The target is the bacterial large ribosomal subunit protein bL21: MYIVFEKDGFQYVADKGDVLKLQKIDVPEGEKIIIDKVLLLKDNDNVEIGKPYIEGVKLEAEVVEHGHDPTIIVYKYKRRKNYRRKKGHRQLYTRVKITNVLREE

The starting binder is a nanobody, numbered sequentially along its chain: QVQLQESGGGLVQAGGSLRLSCAASGSVSNLDYVTWYRQAPGKQREWVATMSENEIINYASSVEGRFTLSRDNAKNTVYLQMNSLKPEDTAVYYCNLVQDREIYWGQGTQVTVSS

Structure prediction before any mutation:
Amino acid sequence: MYIVFEKDGFQYVADKGDVLKLQKIDVPEGEKIIIDKVLLLKDNDNVEIGKPYIEGVKLEAEVVEHGHDPTIIVYKYKRRKNYRRKKGHRQLYTRVKITNVLREE
Amino acid sequence: QVQLQESGGGLVQAGGSLRLSCAASGSVSNLDYVTWYRQAPGKQREWVATMSENEIINYASSVEGRFTLSRDNAKNTVYLQMNSLKPEDTAVYYCNLVQDREIYWGQGTQVTVSS
């Protein structure tokens, strides 16, 4: 099952069962989260879209790990140079596994 | 990295029409869906319309009946026809699409509707 969803203002593409990096979420490893902004579901030839979120659909995901990526340097031309100018500022992430697609009846 | 290019924005009087275009740079469209958003100064980004790969189309209630989303697969281009424009339609319009499991955003095109 192919999924497009939104979390904290970012869009993501995943299949059910995928493990992916999200922006840092303050939830302990092994605990579950609910993603309530699902934009598209595709199951074989059946495609659903919402307005913009599909009503009554949520994702259950399990927090696998918290971590940080190497320094991100692509924003060196920011108008406010102080913001991201320090090279050592790491991008924090939370790796989650998409475990279930939940439908409310 | 490929980006979408929106075009067709501009200044128009209330009641007028504009046609926005969004050209994907891929050679063959494996389009999962396309969405238009808009953002007025000082406001949150607002959803406008979505079309699925099988051409199911949803519109925001604020634009339904006035805007028409369509595509030309030969040109790999999506169009937003905007009729009966109102000053409250003034915003930067963004094309967003998912193609080949990749997410693309355009840079935005300004639409200004004068009263």
């Amino acid at each position: 099952m192919y999924i497009v969803f939104e979390k904290d203002g970012f869009q993501y593409v995943a299949d059910k069962g995928d493990v992916l990096k999200l922006q840092k979420i303050d939830v302990p490893e092994g605990e579950k989260i609910i993603i309530d902004k699902v934009l598209l579901l595709k199951d074989n030839d059946n495609v659903e879209i919402g307005k913009p979120y599909i009503e009554g659909v949520k994702l259950e995901a399990e927090v696998v790990e918290h971590g940080h990526d190497p320094t991100i340097i692509v924003y060196k031309y920011k108008r406010r140079k102080n913001y991201r100018r320090k090279k050592g500022h790491r991008q924090l992430y939370t790796r989650v596994k998409i475990t279930n697609v939940l439908r409310e009846e | 990295q490929v980006q979408l290019q929106e075009s067709g924005g501009g200044l128009v009087q209330a009641g007028g029409s504009l046609r926005l275009s969004c050209a994907a740079s891929g050679s063959v469209s494996n389009l999962d869906y396309v969405t238009w958003y808009r953002q007025a100064p000082g406001k949150q980004r607002e959803w406008v319309a979505t079309m699925s790969e099988n051409e199911i189309i949803n519109y925001a209630s604020s634009v339904e009946g006035r805007f028409t989303l369509s595509r030309d697969n030969a040109k790999n281009t999506v169009y937003l026809q905007m009729n009966s424009l109102k000053p409250e339609d003034t915003a930067v319009y963004y094309c967003n699409l998912v193609q080949d499991r990749e997410i693309y955003w355009g840079q935005g095109t300004q639409v200004t509707v004068s009263s």

All structures and binding outcomes here come from computational prediction, not from measurement.

## Trial 1: E53S + N58E

Both edits fall in the binder's CDR2. Glu53 forms a salt bridge with target Lys42 and touches Val47, while Asn58 lies against target Ile49 and Lys51 and hydrogen-bonds to the Gly50 backbone.

The pair is predicted to be neutral, so the starting design remains the baseline. Ser53 hydrogen-bonds to Lys42, and Glu58 trades the backbone bond for a salt bridge with Lys51. Binder Asp32 also loses its hydrogen bond to target Tyr2. The gains and losses may simply cancel.

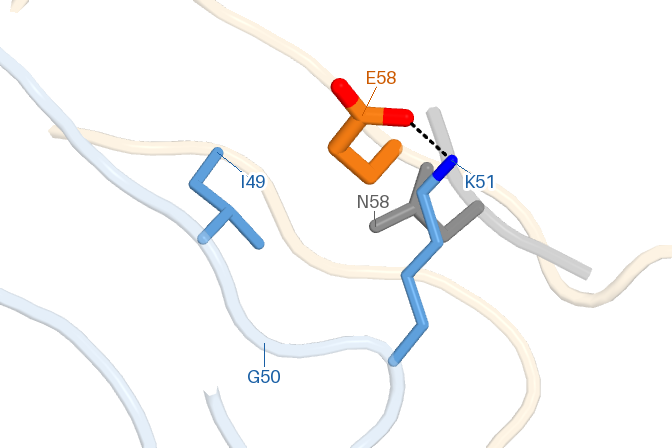
N58E beside target Ile49, Gly50 and Lys51, with the old side chain in gray, the new one in orange and target residues in blue. Each close-up shows one of several predicted models, with close polar atoms joined by dashes; some don't hold up in repeat predictions, and the text doesn't count them.

## Trial 2: Y33M

Tyr33, in CDR1, rests against target Leu40. Replacing it with methionine is predicted to boost binding, and Y33M joins the baseline.

Met33 keeps the Leu40 contact and also reaches target Val4 and Leu39. A flexible, nonpolar chain probably fits among these aliphatic strand residues better than a rigid ring with a polar tip.

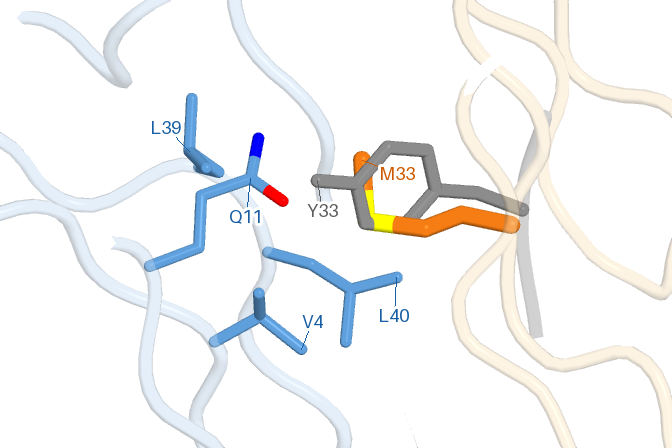
Y33M with target Val4, Gln11, Leu39 and Leu40.

## Trial 3: E53S + N58E

The CDR2 pair returns, now alongside Met33. In this baseline, Glu53 pairs with target Lys42, and Asn58 hydrogen-bonds to the backbone of both target Ile49 and Gly50.

Predicted binding is about the same, and the edits are dropped. Ser53 only grazes Lys42 and Val47, while Glu58 again bridges to Lys51. The new charge pair may offset the lost bonds, or those bonds may contribute little.

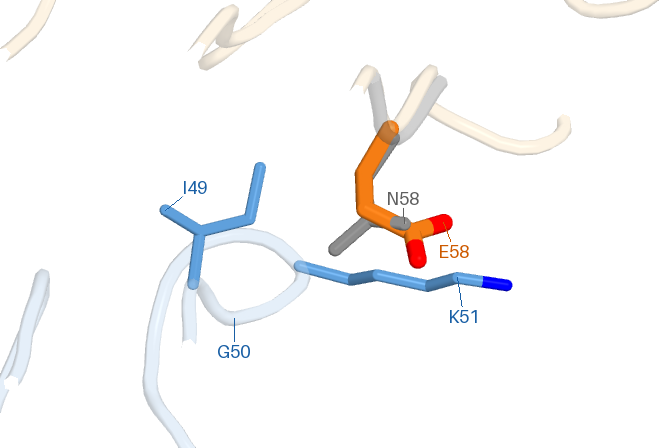
N58E with target Ile49, Gly50 and Lys51.

## Trial 4: N54Y + I103W

Asn54 in CDR2 just brushes target Val47. Ile103 in CDR3 lies along the target strand carrying Gln11, Tyr12 and Val13. Both become large aromatics.

The predicted effect is strongly negative. The variant cannot be placed reliably on the target, so its contacts are unknown. Tryptophan may be too bulky for the space against the strand, but the tyrosine could also be responsible.

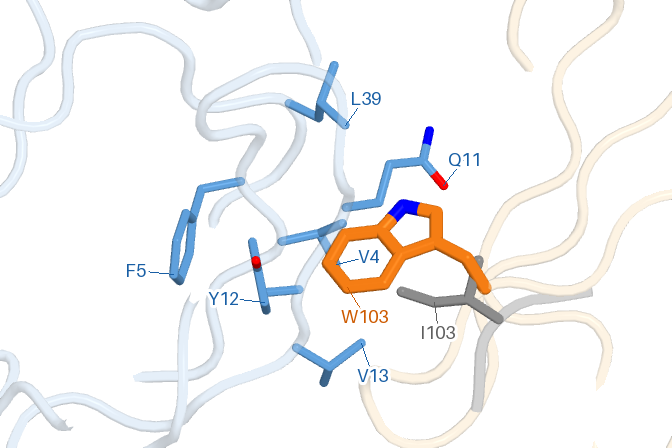
I103W, laid onto the baseline's pose, with target Val4, Phe5, Gln11, Tyr12, Val13 and Leu39.

## Trial 5: N58T

This edit changes only Asn58, which bonds to the backbone of target Ile49 and Gly50 and leans on Lys51. The modelled interaction is essentially unchanged, and the baseline stands.

Thr58 keeps the Gly50 hydrogen bond and sits against Ile49, Gly50 and Lys51. Its hydroxyl and methyl groups seem able to do much of the amide's job.

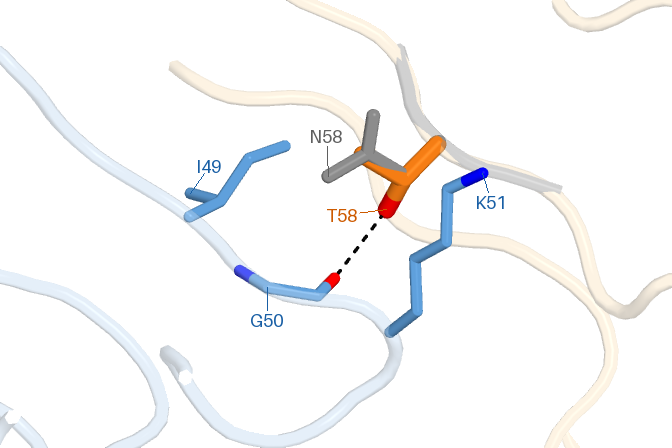
N58T with target Ile49, Gly50 and Lys51.

## Trial 6: T50R

Thr50, a compact CDR2 residue, contacts target Ile49. Arginine in its place is predicted to impair binding severely.

No dependable binding mode emerges. A plausible reading is that a long, charged side chain is hard to accommodate against this hydrophobic part of the target.

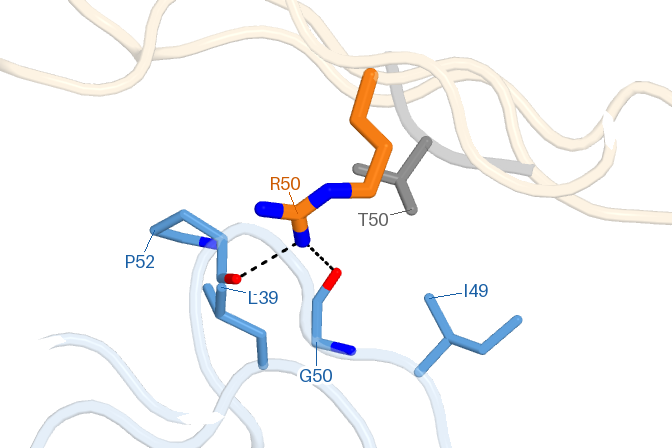
T50R with target Leu39, Ile49, Gly50 and Pro52.

## Trial 7: D32E + I103L

These are conservative swaps. Asp32 in CDR1 touches and hydrogen-bonds to target Tyr2, and Ile103 covers target Gln11, Tyr12 and Val13.

Together they are predicted to diminish binding. Both new residues keep the old contacts, but binder Asn96 loses its hydrogen bond to Gln11. Leucine's different branching might disturb that neighboring bond, although the effect cannot be separated from that of D32E.

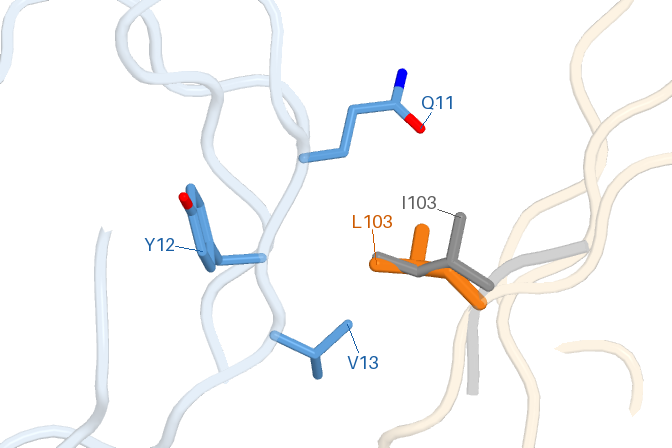
I103L with target Gln11, Tyr12 and Val13.

## Trial 8: T50R + Y59E

Arginine again replaces Thr50, the neighbor of target Ile49. Tyr59, a CDR2 residue in only glancing contact with target Lys51, becomes glutamate.

The modelled interaction gets much weaker. Arg50 touches Ile49 and hydrogen-bonds to the backbone of Gly50 and Pro52, while Glu59 finds no stable partner. Elsewhere, binder Met33 loses target Val4, and binder Glu53 no longer lies against Lys42. Since T50R alone was enough for a large predicted loss, arginine probably gains its bonds at the expense of the surrounding fit.

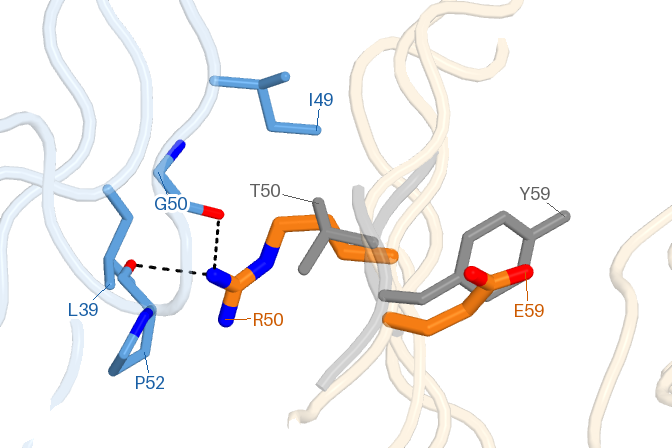
T50R + Y59E with target Leu39, Ile49, Gly50 and Pro52.

## Trial 9: N54K + I103M

Lysine replaces Asn54, at the fringe of target Val47, and methionine replaces Ile103, over target Gln11, Tyr12 and Val13. The combination is predicted to be highly deleterious.

Lys54 reaches target Asp45 and Val47, and binder Asp32 gains a salt bridge with Lys42. However, Met103 misses Tyr12, binder Tyr37 and Asn96 lose their hydrogen bonds to Gln11, and binder Arg101 leaves Val13. The losses cluster around position 103, suggesting a loosened hold on that strand, though neither edit is tested alone.

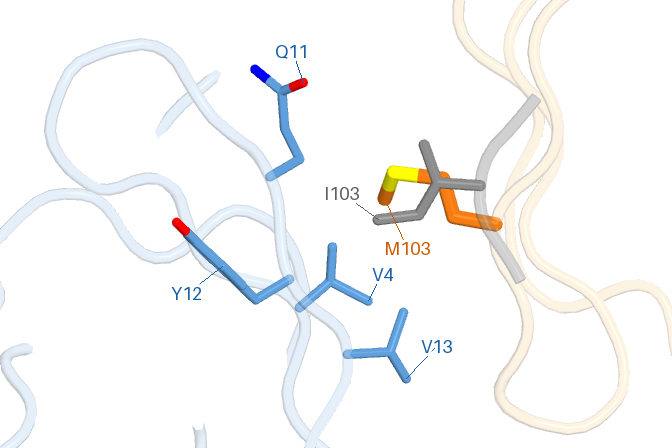
I103M with target Val4, Gln11, Tyr12 and Val13.

## Trial 10: N96R + R101Y

Both edits are in CDR3. Asn96 hydrogen-bonds to target Gln11. Arg101 lies against target Tyr2 and Val13 and forms salt bridges with Asp15 and Asp18.

The predicted effect is sharply negative, and the variant's position on the target is uncertain. Tyrosine cannot supply a positive charge to the aspartates, and arginine may be too large at 96. Either could account for the result.

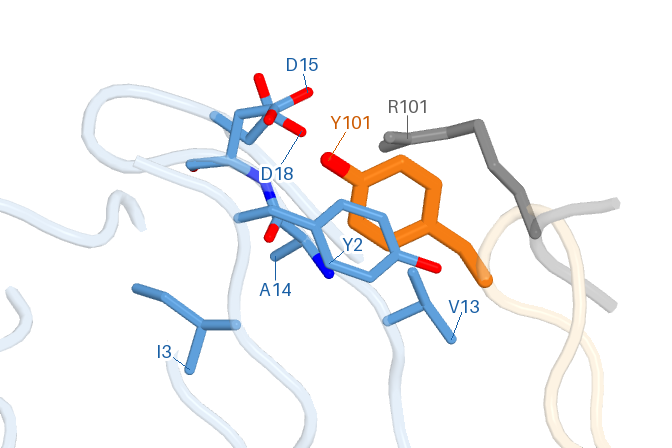
R101Y, laid onto the baseline's pose, with target Tyr2, Ile3, Val13, Ala14, Asp15 and Asp18.

## Trial 11: R101N

Here Arg101, the partner of target Asp15 and Asp18, is changed on its own. Asparagine is predicted to diminish binding greatly, and no trustworthy complex results.

This isolates position 101 as important. Short, neutral asparagine probably replaces neither arginine's charge nor its long reach across target Tyr2 and Val13.

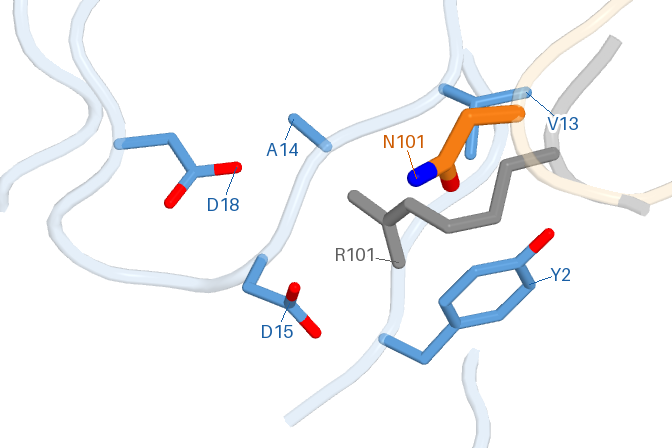
R101N, laid onto the baseline's pose, with target Tyr2, Val13, Ala14, Asp15 and Asp18.

## Trial 12: I103Q

Glutamine puts a polar group where Ile103 meets target Gln11, Tyr12 and Val13. The modelled interaction gets weaker.

Gln103 hydrogen-bonds to both the side chain and backbone of Gln11, and binder Arg45 gains a bond to the target's Gly9 backbone. Yet position 103 loses Tyr12, and binder Arg101 gives up Val13 and its salt bridge with Asp18. The added polar contacts apparently do not make up for isoleucine's fit and the disturbance to Arg101.

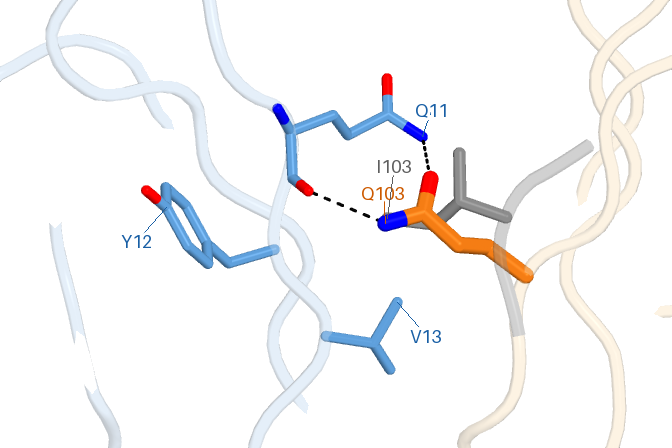
I103Q with target Gln11, Tyr12 and Val13.

## Trial 13: R101Y + I103T

This trial changes Arg101, which pairs with target Asp15 and Asp18, and Ile103, which lies along Gln11 to Val13. It is predicted to impair binding heavily.

The model settles on no reliable arrangement, as with the earlier variants lacking Arg101. Losing that residue may be explanation enough, so little can be concluded about threonine at 103.

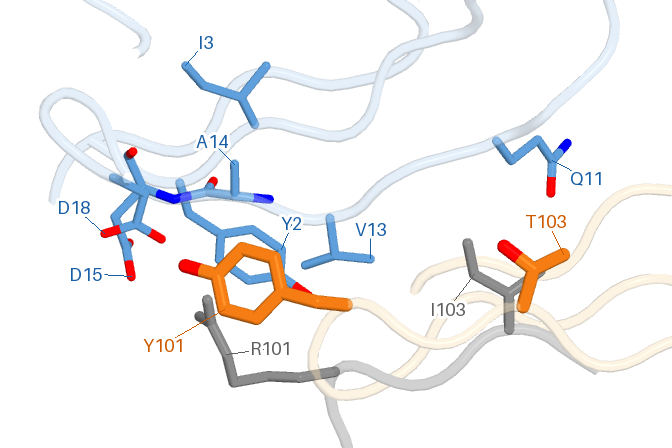
R101Y + I103T, laid onto the baseline's pose, with target Tyr2, Ile3, Gln11, Val13, Ala14, Asp15 and Asp18.

## Trial 14: E53S + N58R

Serine replaces Glu53, the partner of target Lys42. Arginine replaces Asn58, which bonds to the backbone of target Ile49 and Gly50. The pair is predicted to be neutral and is not kept.

Ser53 makes only faint contact, and Arg58 lies against Ile49 and Lys51 without the backbone bonds. With Ser53 present, either charge at 58 gives a similar result. This suggests that both positions are tolerant, and that the earlier Lys51 salt bridge counted for little.

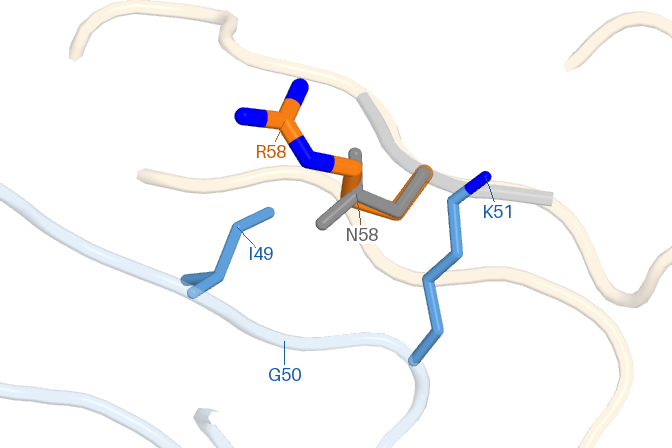
N58R with target Ile49, Gly50 and Lys51.

## Trial 15: D32I + N58T

Asp32, hydrogen-bonded to target Tyr2, becomes isoleucine. Asn58, bonded to the backbone of target Ile49 and Gly50, becomes threonine. Predicted binding hardly moves, so the baseline stays.

Ile32 touches Tyr2 and Leu40, and Thr58 behaves as it did alone. Binder Arg101 loses contact with Tyr2, but the backbone of binder Asp100 now hydrogen-bonds to it. Tyr2 therefore seems not to need an acidic partner at 32.

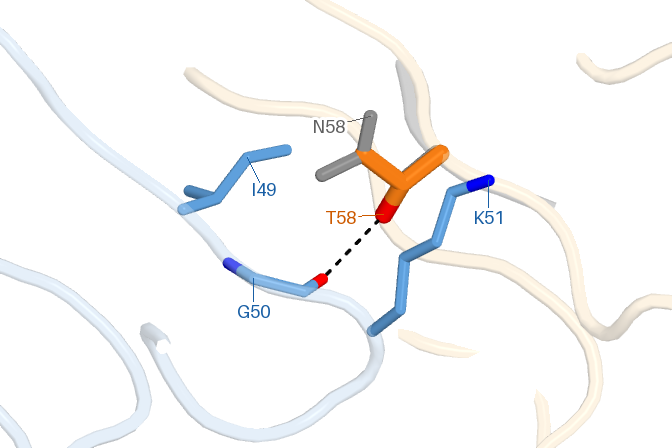
N58T with target Ile49, Gly50 and Lys51.

## Trial 16: D32N + I57T

Asp32, bonded to target Tyr2, becomes its neutral amide counterpart. Ile57 in CDR2, which only skims target Ile49, becomes threonine.

The pair is predicted to improve binding, and both edits enter the baseline. Asn32 stays against Tyr2 without the hydrogen bond, and Thr57 remains peripheral. The binder's Asp100 backbone bonds to Tyr2, and its Asn54 settles against target Val47. Each of these contacts also appeared in neutral trials, so they do not clearly explain the gain, and neither edit can take sole credit.

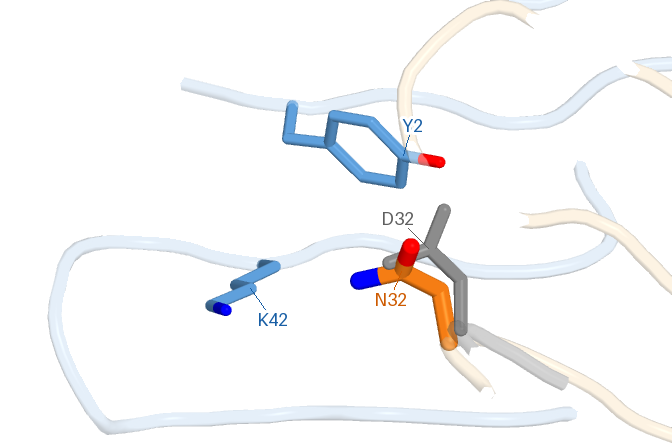
D32N with target Tyr2 and Lys42.

## The resulting design

The best design carries D32N + Y33M + I57T. It is predicted to bind far better than the starting nanobody, with a confidently modelled interface.

Its sequence is: QVQLQESGGGLVQAGGSLRLSCAASGSVSNLNMVTWYRQAPGKQREWVATMSENEITNYASSVEGRFTLSRDNAKNTVYLQMNSLKPEDTAVYYCNLVQDREIYWGQGTQVTVSS

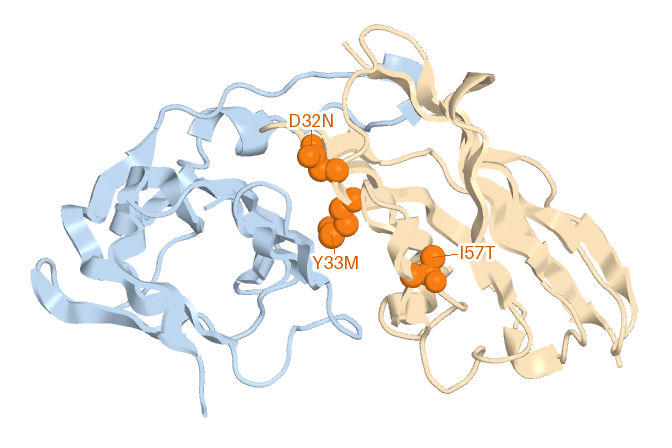
The final complex, with the target in pale blue, the binder in pale orange and side chains that differ from the start as orange spheres.

## What this target wants

The predictions favor nonpolar contact with the target's strands, supported by a few specific polar bonds. At binder position 33, flexible methionine suits target Val4, Leu39 and Leu40 better than tyrosine. In CDR3, they favor a long, positive arginine at 101 for target Asp15 and Asp18, and isoleucine at 103 along Gln11 to Val13. Binder Tyr37 and Asn96 hydrogen-bond to Gln11, and variants that lost either bond fared worse.

Compact Thr50 suits target Ile49, with binder Trp47 lying nearby against Lys51 and Pro52. Positions 53 and 58 appear permissive. Position 32 can be uncharged beside target Tyr2, with asparagine favored in combination with Thr57.

The predictions argue against removing Arg101, putting arginine at 50 or replacing Ile103, although only glutamine was tested alone there. They also caution against adding hydrogen bonds or salt bridges at the cost of the existing fit.